The starting design is a nanobody that lays its CDR3 loop along a helical face of its target, an antitoxin epsilon/PezA domain-containing protein from Fusobacteriales. All structures and binding outcomes here come from computation, not from measurement.

Target sequence: MASLYEINLRREILREKSAEILADYDKYLDENNISYESLNPVRVLEKIISEIYRNIFKPEYETIEKLNEANIKLDLALEVLKKLN

Starting design: QVQLQESGGGLVQAGDSLRLSCTTSGSRFSDLSFGWFRQAPGEEREFGASITRDGSTDYADSVKGRFTISRDNAKNTVYLQMNSLKAEDTAVYYCAAMFLNFRLPANLYRYWGQGTQVTVSS

Predicted complex (target, then binder):
Amino acid sequence: MASLYEINLRREILREKSAEILADYDKYLDENNISYESLNPVRVLEKIISEIYRNIFKPEYETIEKLNEANIKLDLALEVLKKLN
Amino acid sequence: QVQLQESGGGLVQAGDSLRLSCTTSGSRFSDLSFGWFRQAPGEEREFGASITRDGSTDYADSVKGRFTISRDNAKNTVYLQMNSLKAEDTAVYYCAAMFLNFRLPANLYRYWGQGTQVTVSS
Repeated sequence: MASLYEINLRREILREKSAEILADYDKYLDENNISYESLNPVRVLEKIISEIYRNIFKPEYETIEKLNEANIKLDLALEVLKKLN
Repeated sequence: QVQLQESGGGLVQAGDSLRLSCTTSGSRFSDLSFGWFRQAPGEEREFGASITRDGSTDYADSVKGRFTISRDNAKNTVYLQMNSLKAEDTAVYYCAAMFLNFRLPANLYRYWGQGTQVTVSS
């Protein structure tokens, strides 16, 4: 059973990972002139990653299952970004 | 290419109001979200306020109720209305921009102005 210390360490790692992915997405939006009104699927991923970033320290992410789920979403977002580049 | 220029800084008395402006060059203003950050000597850059593309705003607790961020897309300009100024508000104020649409830490903003000094005397 993971301690609260270990859970919070994972939360910090996931928050930093989310921020790094968001920085790469900002660059992608800029360099490809993706407008705000575009129906670009990248906007959907931006929203998912931003939800994790903003909420990772809220109670809903206090379990290993939720942290693993968040990490899987971030890994998928990274894979999508690689294919776009 | 995005370039940001702050203006409106100066020396004021405690209790005064001041309005900062951030003008954006280029055609991308309506695609950007903005933040105002400030930095006092010897301190780290501190979040003040942010505004999304659709006009949603967020504020640091230290300025909530006194500062108002707004945007005018027709003028490619973001404003920071600062009321009830205090000596502790003395800082260089920076406008920042990104294409993401959330309040995020300073290191995620890719575009920055050069800053405008605000000095509040007591």

Numbering runs sequentially along each chain, without an antibody numbering scheme, and mutations are always in the binder. In CDR3, Phe99, Leu100, Arg110 and Tyr111 gather around the target's Asp26 and Asp30, while Phe102, Leu104, Pro105 and Leu108 cover neighbouring helical surface. CDR1 and CDR2 reach the target loop from Asn33 to Tyr36. The running best begins as this design, and each mutant is built on it and compared with it.

## Mutant 1

Consider D31I. Does it raise, lower or preserve predicted binding? It lowers it, so the mutation is dropped.

Asp31 in CDR1 rests against target Ser35 and hydrogen-bonds to the backbone of target Tyr36. Isoleucine touches Tyr36 but has no polar group to make that bond, which probably explains the loss.

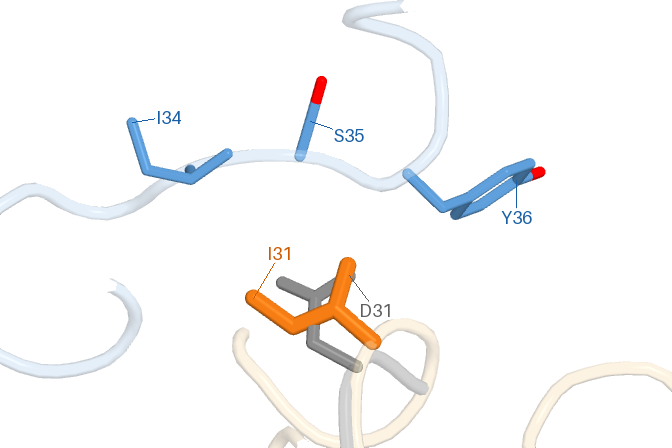
D31I beside target Ile34, Ser35 and Tyr36, with the old side chain gray, the new one orange and target residues blue. Each close-up shows one of several predicted models, with close polar atoms joined by dashes; some don't hold up in repeat predictions, and the text doesn't count them.

## Mutant 2

What is the predicted binding outcome of R28N+M98P+N101H+L108N? A large reduction, and the running best stands.

No reliable binding arrangement emerges. Asparagine cannot reproduce the salt bridge from Arg28 in CDR1 to target Asp30, and it is a polar substitute for Leu108 over target Ala19 and Ala23. Proline may also distort CDR3, but the effects cannot be separated.

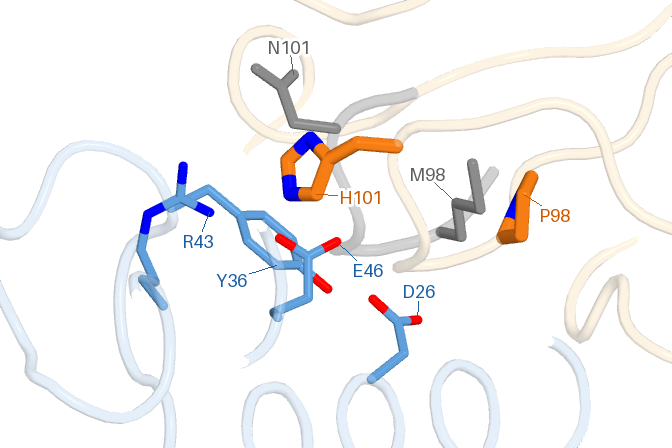
N101H and M98P with target Asp26, Tyr36, Arg43 and Glu46.

## Mutant 3

Does R28M+F99L+L100E+L108Y help or harm predicted binding? It harms it greatly, and the mutant is discarded.

The binder cannot be placed with confidence. Leu100 normally lies among target Leu22, Asp26 and Glu46, so glutamate there would put a negative charge between two others. That is a plausible cause, though the other mutations may contribute.

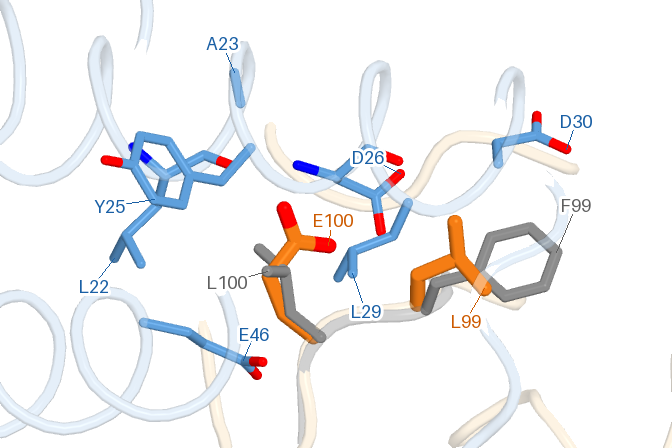
L100E and F99L, overlaid on the earlier pose, near target Leu22, Asp26, Leu29, Asp30 and Glu46.

## Mutant 4

Consider R110L. Is predicted binding raised, lowered or preserved? It is lowered sharply, so Arg110 stays.

This CDR3 arginine forms salt bridges with target Asp26 and Asp30 and lies against target Lys27. Leucine offers neither the charge nor the reach, and this one substitution leaves the binding mode uncertain. Arg110 appears to be an anchor.

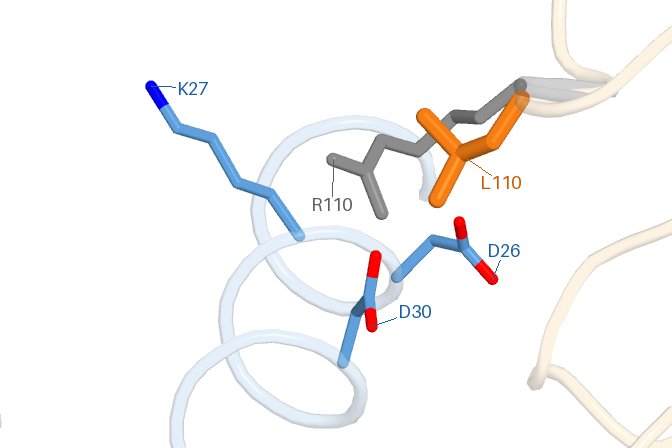
R110L, overlaid on the earlier pose, with target Asp26, Lys27 and Asp30.

## Mutant 5

What is the modelled binding outcome of R28L+D54N+F99I+L100V? A large reduction, and none of the mutations is kept.

The model finds no convincing complex. Arg28 loses its charge, while Phe99, which covers target Leu29 and Asp30, and its neighbour Leu100 give way to smaller, beta-branched residues. These may fit the surface poorly, but no single mutation can be blamed.

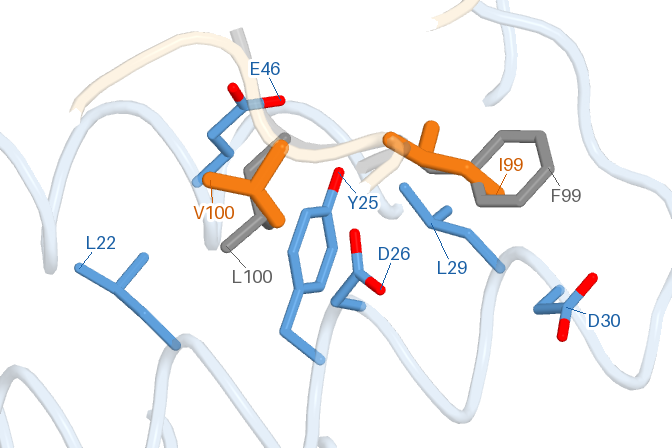
L100V and F99I with target Leu22, Tyr25, Asp26, Leu29, Asp30 and Glu46.

## Mutant 6

Is F102Y predicted to help or harm binding? It helps, and this mutant becomes the running best.

Phe102 in CDR3 touches target Ser50 and Arg54, whereas tyrosine lies against target Glu46, Lys47 and Ser50. The binder's Leu104 and Leu108 also gain contact with target Leu22. A ring with a hydroxyl plausibly suits this polar stretch of helix and lets the loop settle more closely.

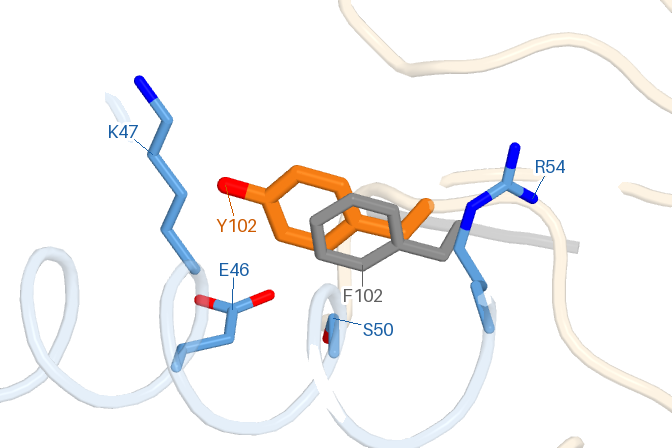
F102Y with target Glu46, Lys47, Ser50 and Arg54.

## Mutant 7

Consider R110Y. Does predicted binding rise, fall or hold? It falls steeply, and arginine is retained.

Tyrosine is large and can donate a hydrogen bond, yet the complex is no longer reliably modelled. Like leucine, it cannot form salt bridges with target Asp26 and Asp30. Together, the two substitutions suggest that positive charge matters more here than bulk.

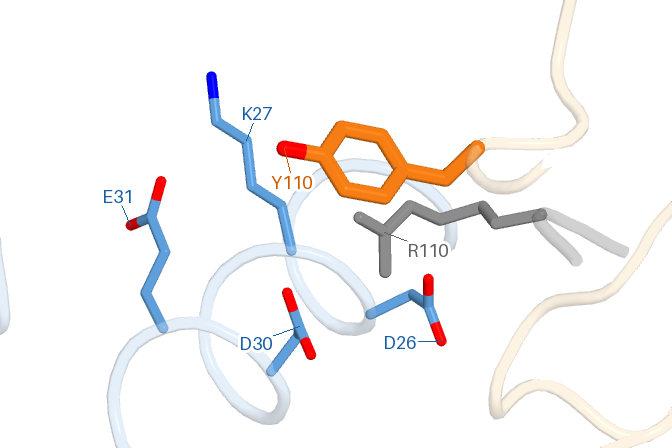
R110Y with target Asp26, Lys27, Asp30 and Glu31.

## Mutant 8

What is the predicted binding outcome of L100T? A reduction, so Leu100 remains.

In the running best, Leu100 nestles among target Leu22, Tyr25, Asp26 and Glu46. Threonine keeps the backbone hydrogen bond to Asp26 and adds another bond to it, but loses Leu22 and Tyr25. The extra polar contact apparently does not repay the lost hydrophobic packing.

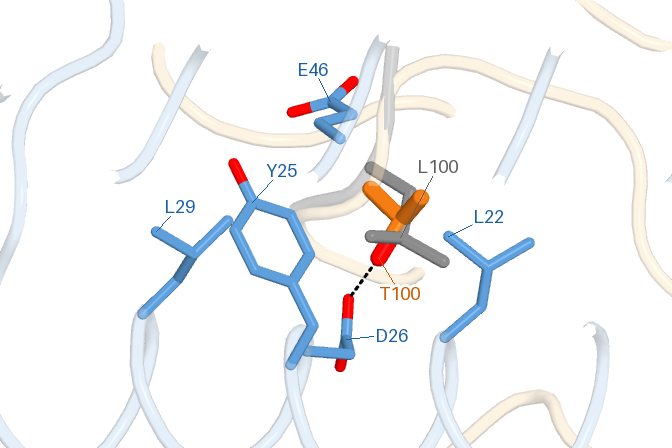
L100T with target Leu22, Tyr25, Asp26, Leu29 and Glu46.

## Mutant 9

Does M98S+L100T+Y102F+N107G help or harm modelled binding? It harms it, and the running best is unchanged.

Ser98 gains a hydrogen bond to target Asp26, but Thr100 loses target Leu22 and Glu46. Phe102 shifts toward target Leu22, Tyr53 and Arg54, and position 107 has no lasting contact either way. The result fits the earlier preferences for Leu100 and Tyr102, without isolating either.

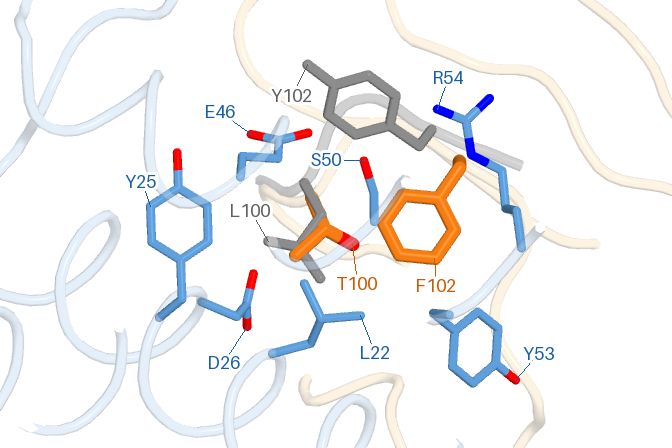
L100T and Y102F with target Leu22, Tyr25, Asp26, Glu46, Ser50, Tyr53 and Arg54.

## Mutant 10

Consider F99R+L100F+N101D+R103K. Does it raise, lower or preserve computed binding? It lowers it greatly, and the mutant is set aside.

With the middle of CDR3 rewritten, no dependable placement is found. Arg99 brings charge to the hydrophobic target Leu29, Phe100 may crowd the space that leucine fills, and Asp101 may repel target Glu46. Any of these could contribute.

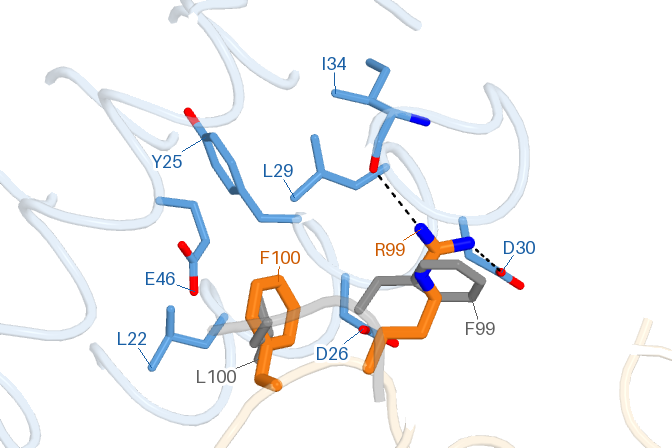
F99R and L100F with target Leu22, Tyr25, Asp26, Leu29, Asp30 and Glu46.

## Mutant 11

What is the predicted binding outcome of M98L? An improvement, and Leu98 joins Tyr102 in the running best.

Met98 in CDR3 only grazes target Asp26, while leucine sits against it. The binder's Tyr102 gains a hydrogen bond to target Glu46 and contact with target Leu22, and Leu104 reaches target Ala23, although Arg28 and Phe99 each lose a hydrogen bond. The less flexible leucine may help seat the loop.

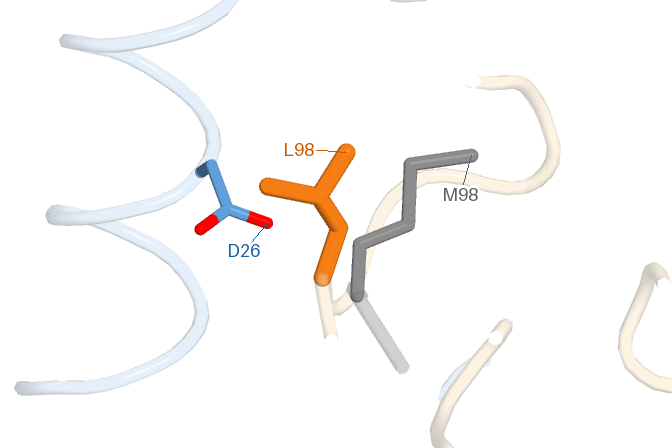
M98L beside target Asp26.

## Mutant 12

Is R103T expected to help or harm binding? It harms it, so Arg103 stays.

Arg103 in CDR3 hydrogen-bonds through its backbone to target Tyr53, which threonine merely brushes. Leu98 also loses its contact with target Asp26, and Leu100 its backbone bond to that residue. Since threonine has the same backbone groups, the cause may be a change in loop shape.

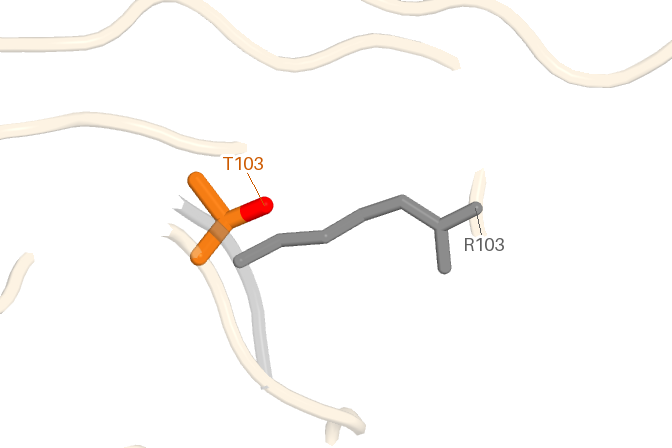
R103T, with no target residue close enough to be drawn.

## Mutant 13

Consider P105Y. Is predicted binding raised, lowered or preserved? It is lowered, and proline is kept.

Pro105 in CDR3 now touches target Ala19, whereas tyrosine meets target Tyr53. The binder's Asp58 gains a salt bridge with target Arg54, but Tyr102 and Leu104 both leave target Leu22, and Tyr102 loses its bond to target Glu46. Proline's rigidity may hold these neighbours in place.

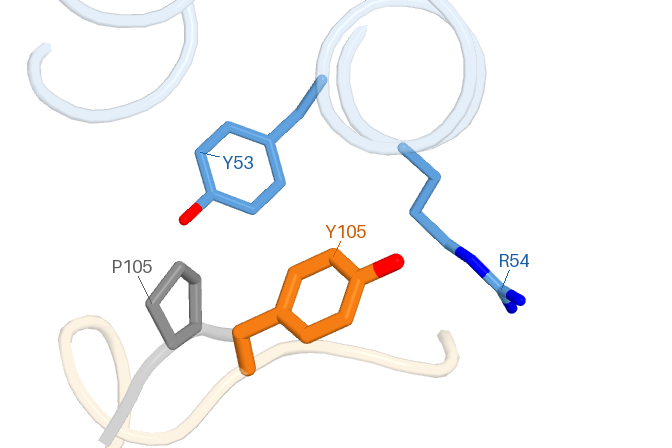
P105Y with target Tyr53 and Arg54, the earlier binder overlaid on the new pose.

## Mutant 14

What is the computed binding outcome of D31S+R53K+F99Y+L100G? A large reduction, and the running best stands.

Ser31 and Lys53 largely let go of the target loop around Tyr36. Tyr99 retains only target Asp30, and Gly100 keeps its backbone bond to target Asp26 but has no side chain to meet target Leu22 and Tyr25. The losses are widespread, so the cost is probably shared.

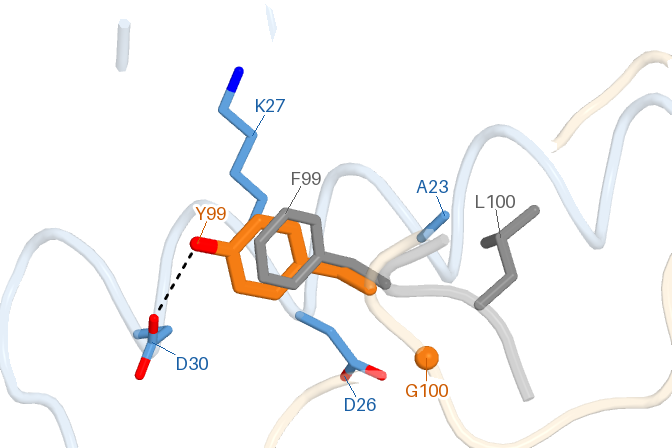
F99Y and L100G with target Ala23, Asp26, Lys27 and Asp30, the earlier binder overlaid on the new pose.

## Mutant 15

Does L100E+N101S+Y102H+P105Y help or harm predicted binding? It harms it severely, and nothing carries forward.

The binder's position becomes uncertain. Glutamate again replaces Leu100 next to the target's acidic Asp26 and Glu46, Tyr102 gives way to a smaller ring, and P105Y is already unfavourable alone. Their individual shares are unknown.

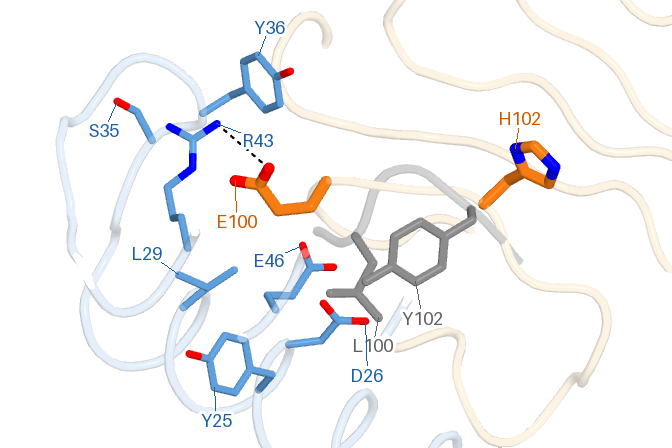
L100E and Y102H with target Tyr25, Asp26, Leu29, Tyr36, Arg43 and Glu46.

## Mutant 16

Consider R28S+F99L+Y102G+R110S. Does modelled binding rise, fall or hold? It falls sharply, and the mutant is dropped.

Both arginines that pair with target Asp30 disappear, along with the aromatic rings at binder positions 99 and 102, and no trustworthy complex results. The earlier substitutions of Arg110 suggest that its loss could be enough.

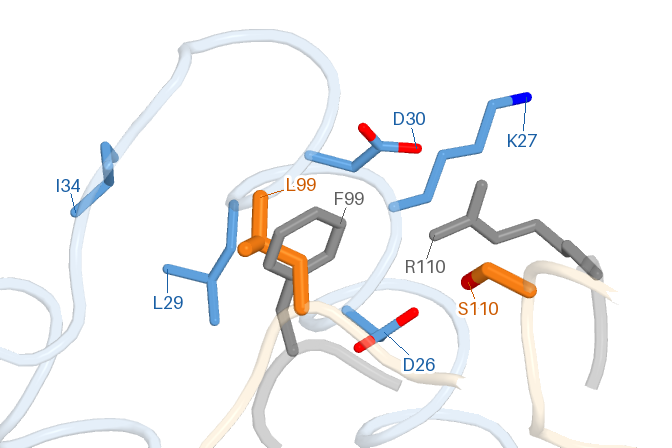
F99L and R110S, overlaid on the earlier pose, with target Asp26, Lys27, Leu29, Asp30 and Ile34.

## Mutant 17

What is the predicted binding outcome of L98R+F99L+L108Q+R110L? A large reduction, leaving the running best as it is.

The model does not settle on a binding mode. R110L again removes the salt bridges to target Asp26 and Asp30, and Arg98 evidently cannot rescue this combination. Gln108 also puts a polar group where leucine covers target Ala19 and Ala23.

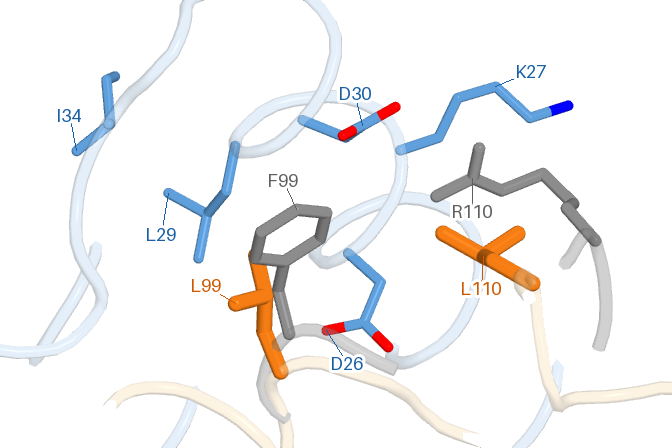
F99L and R110L with target Asp26, Lys27, Leu29, Asp30 and Ile34.

## Mutant 18

Is R53H+S56D+N101R+L108F predicted to help or harm binding? It helps, and all four mutations enter the running best.

In CDR2, His53 keeps contact with target Tyr36 while removing a positive charge near target Arg43, and Asp56 makes no steady contact. Where Asn101 only skims target Glu46, Arg101 bonds to it through its backbone and also hydrogen-bonds to target Tyr36. Phe108 covers the same target Ala19, Glu20 and Ala23 as leucine, with a broader side chain.

The binder's Asp54 gains a bond to target Tyr36, while Tyr102 trades its previous contacts for target Arg54. Less repulsion and more hydrogen bonding are plausible reasons, but no one mutation can take the credit.

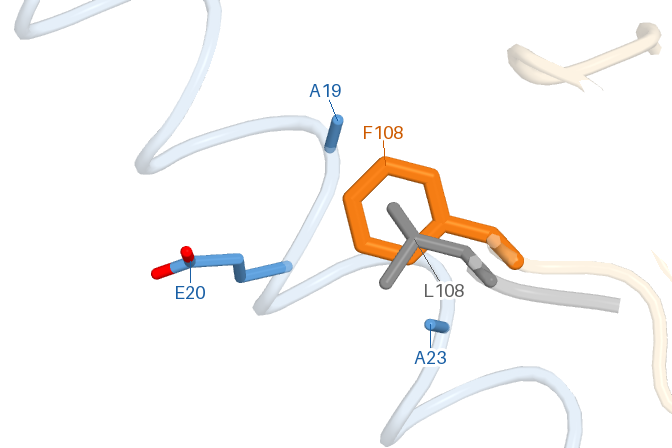
L108F with target Ala19, Glu20 and Ala23.

## Mutant 19

Consider F99Y. Does it raise, lower or preserve predicted binding? It lowers it, so Phe99 stays.

Tyrosine retains the backbone bonds to target Asp26 and Arg43 and the contacts with target Leu29 and Asp30. Elsewhere, Asp54 loses its bond to target Tyr36 and Arg28 gains one to target Ile34. These contacts do not clearly explain the decline.

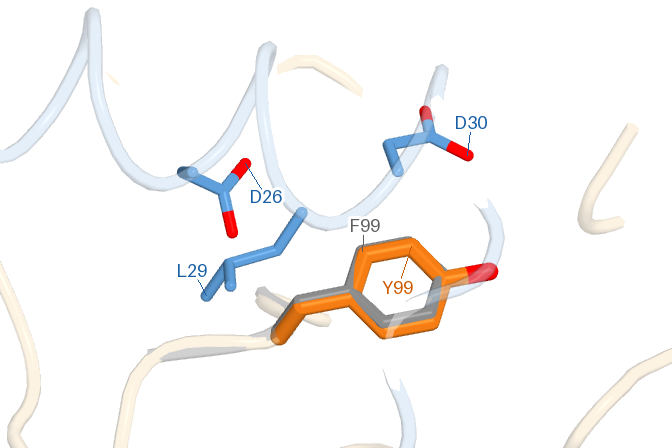
F99Y with target Asp26, Leu29 and Asp30.

## The resulting design

The best design overall is mutant 18, carrying R53H+S56D+M98L+N101R+F102Y+L108F. It has a confidently modelled interface and is predicted to bind far better than the starting design.

Final sequence: QVQLQESGGGLVQAGDSLRLSCTTSGSRFSDLSFGWFRQAPGEEREFGASITHDGDTDYADSVKGRFTISRDNAKNTVYLQMNSLKAEDTAVYYCAALFLRYRLPANFYRYWGQGTQVTVSS

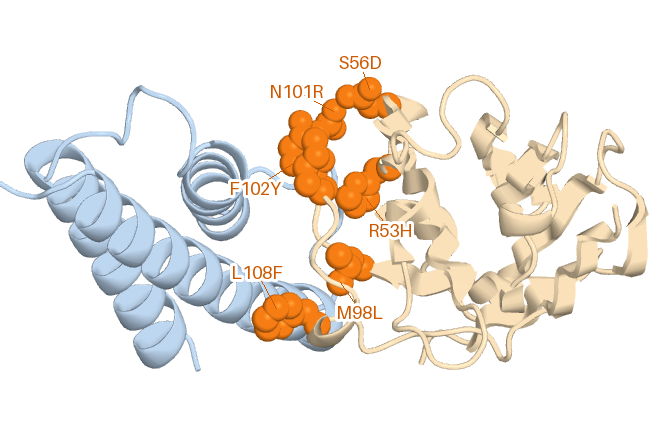
The final complex, with the target pale blue, the binder pale orange and side chains that differ from the start as orange spheres.

## What this target wants

The predictions favour a binder centred on target Asp26 and Asp30, with Arg110 pairing with both and Tyr111 hydrogen-bonding to Asp30. Beside them, they favour hydrophobic side chains: Leu98, Phe99 over target Leu29, and Leu100 against target Leu22 and Tyr25. Leu104 and a large nonpolar residue at binder position 108 cover the patch around target Ala19 and Ala23.

Tyrosine is preferred at binder position 102, facing the polar helix, with Arg103 and Pro105 probably supporting the loop's shape. Target Tyr36 attracts hydrogen bonds from Asp31, Asp54 and Arg101. His53, Asp56, Arg101 and Phe108 are supported only as a group.

The predictions argue against an uncharged residue at binder position 110, a small or polar one at 100, a hydrophobic replacement for Asp31 and even an added hydroxyl on Phe99. Every mutant that changes positions 99 and 100 together fares far worse, so that pair is best left intact.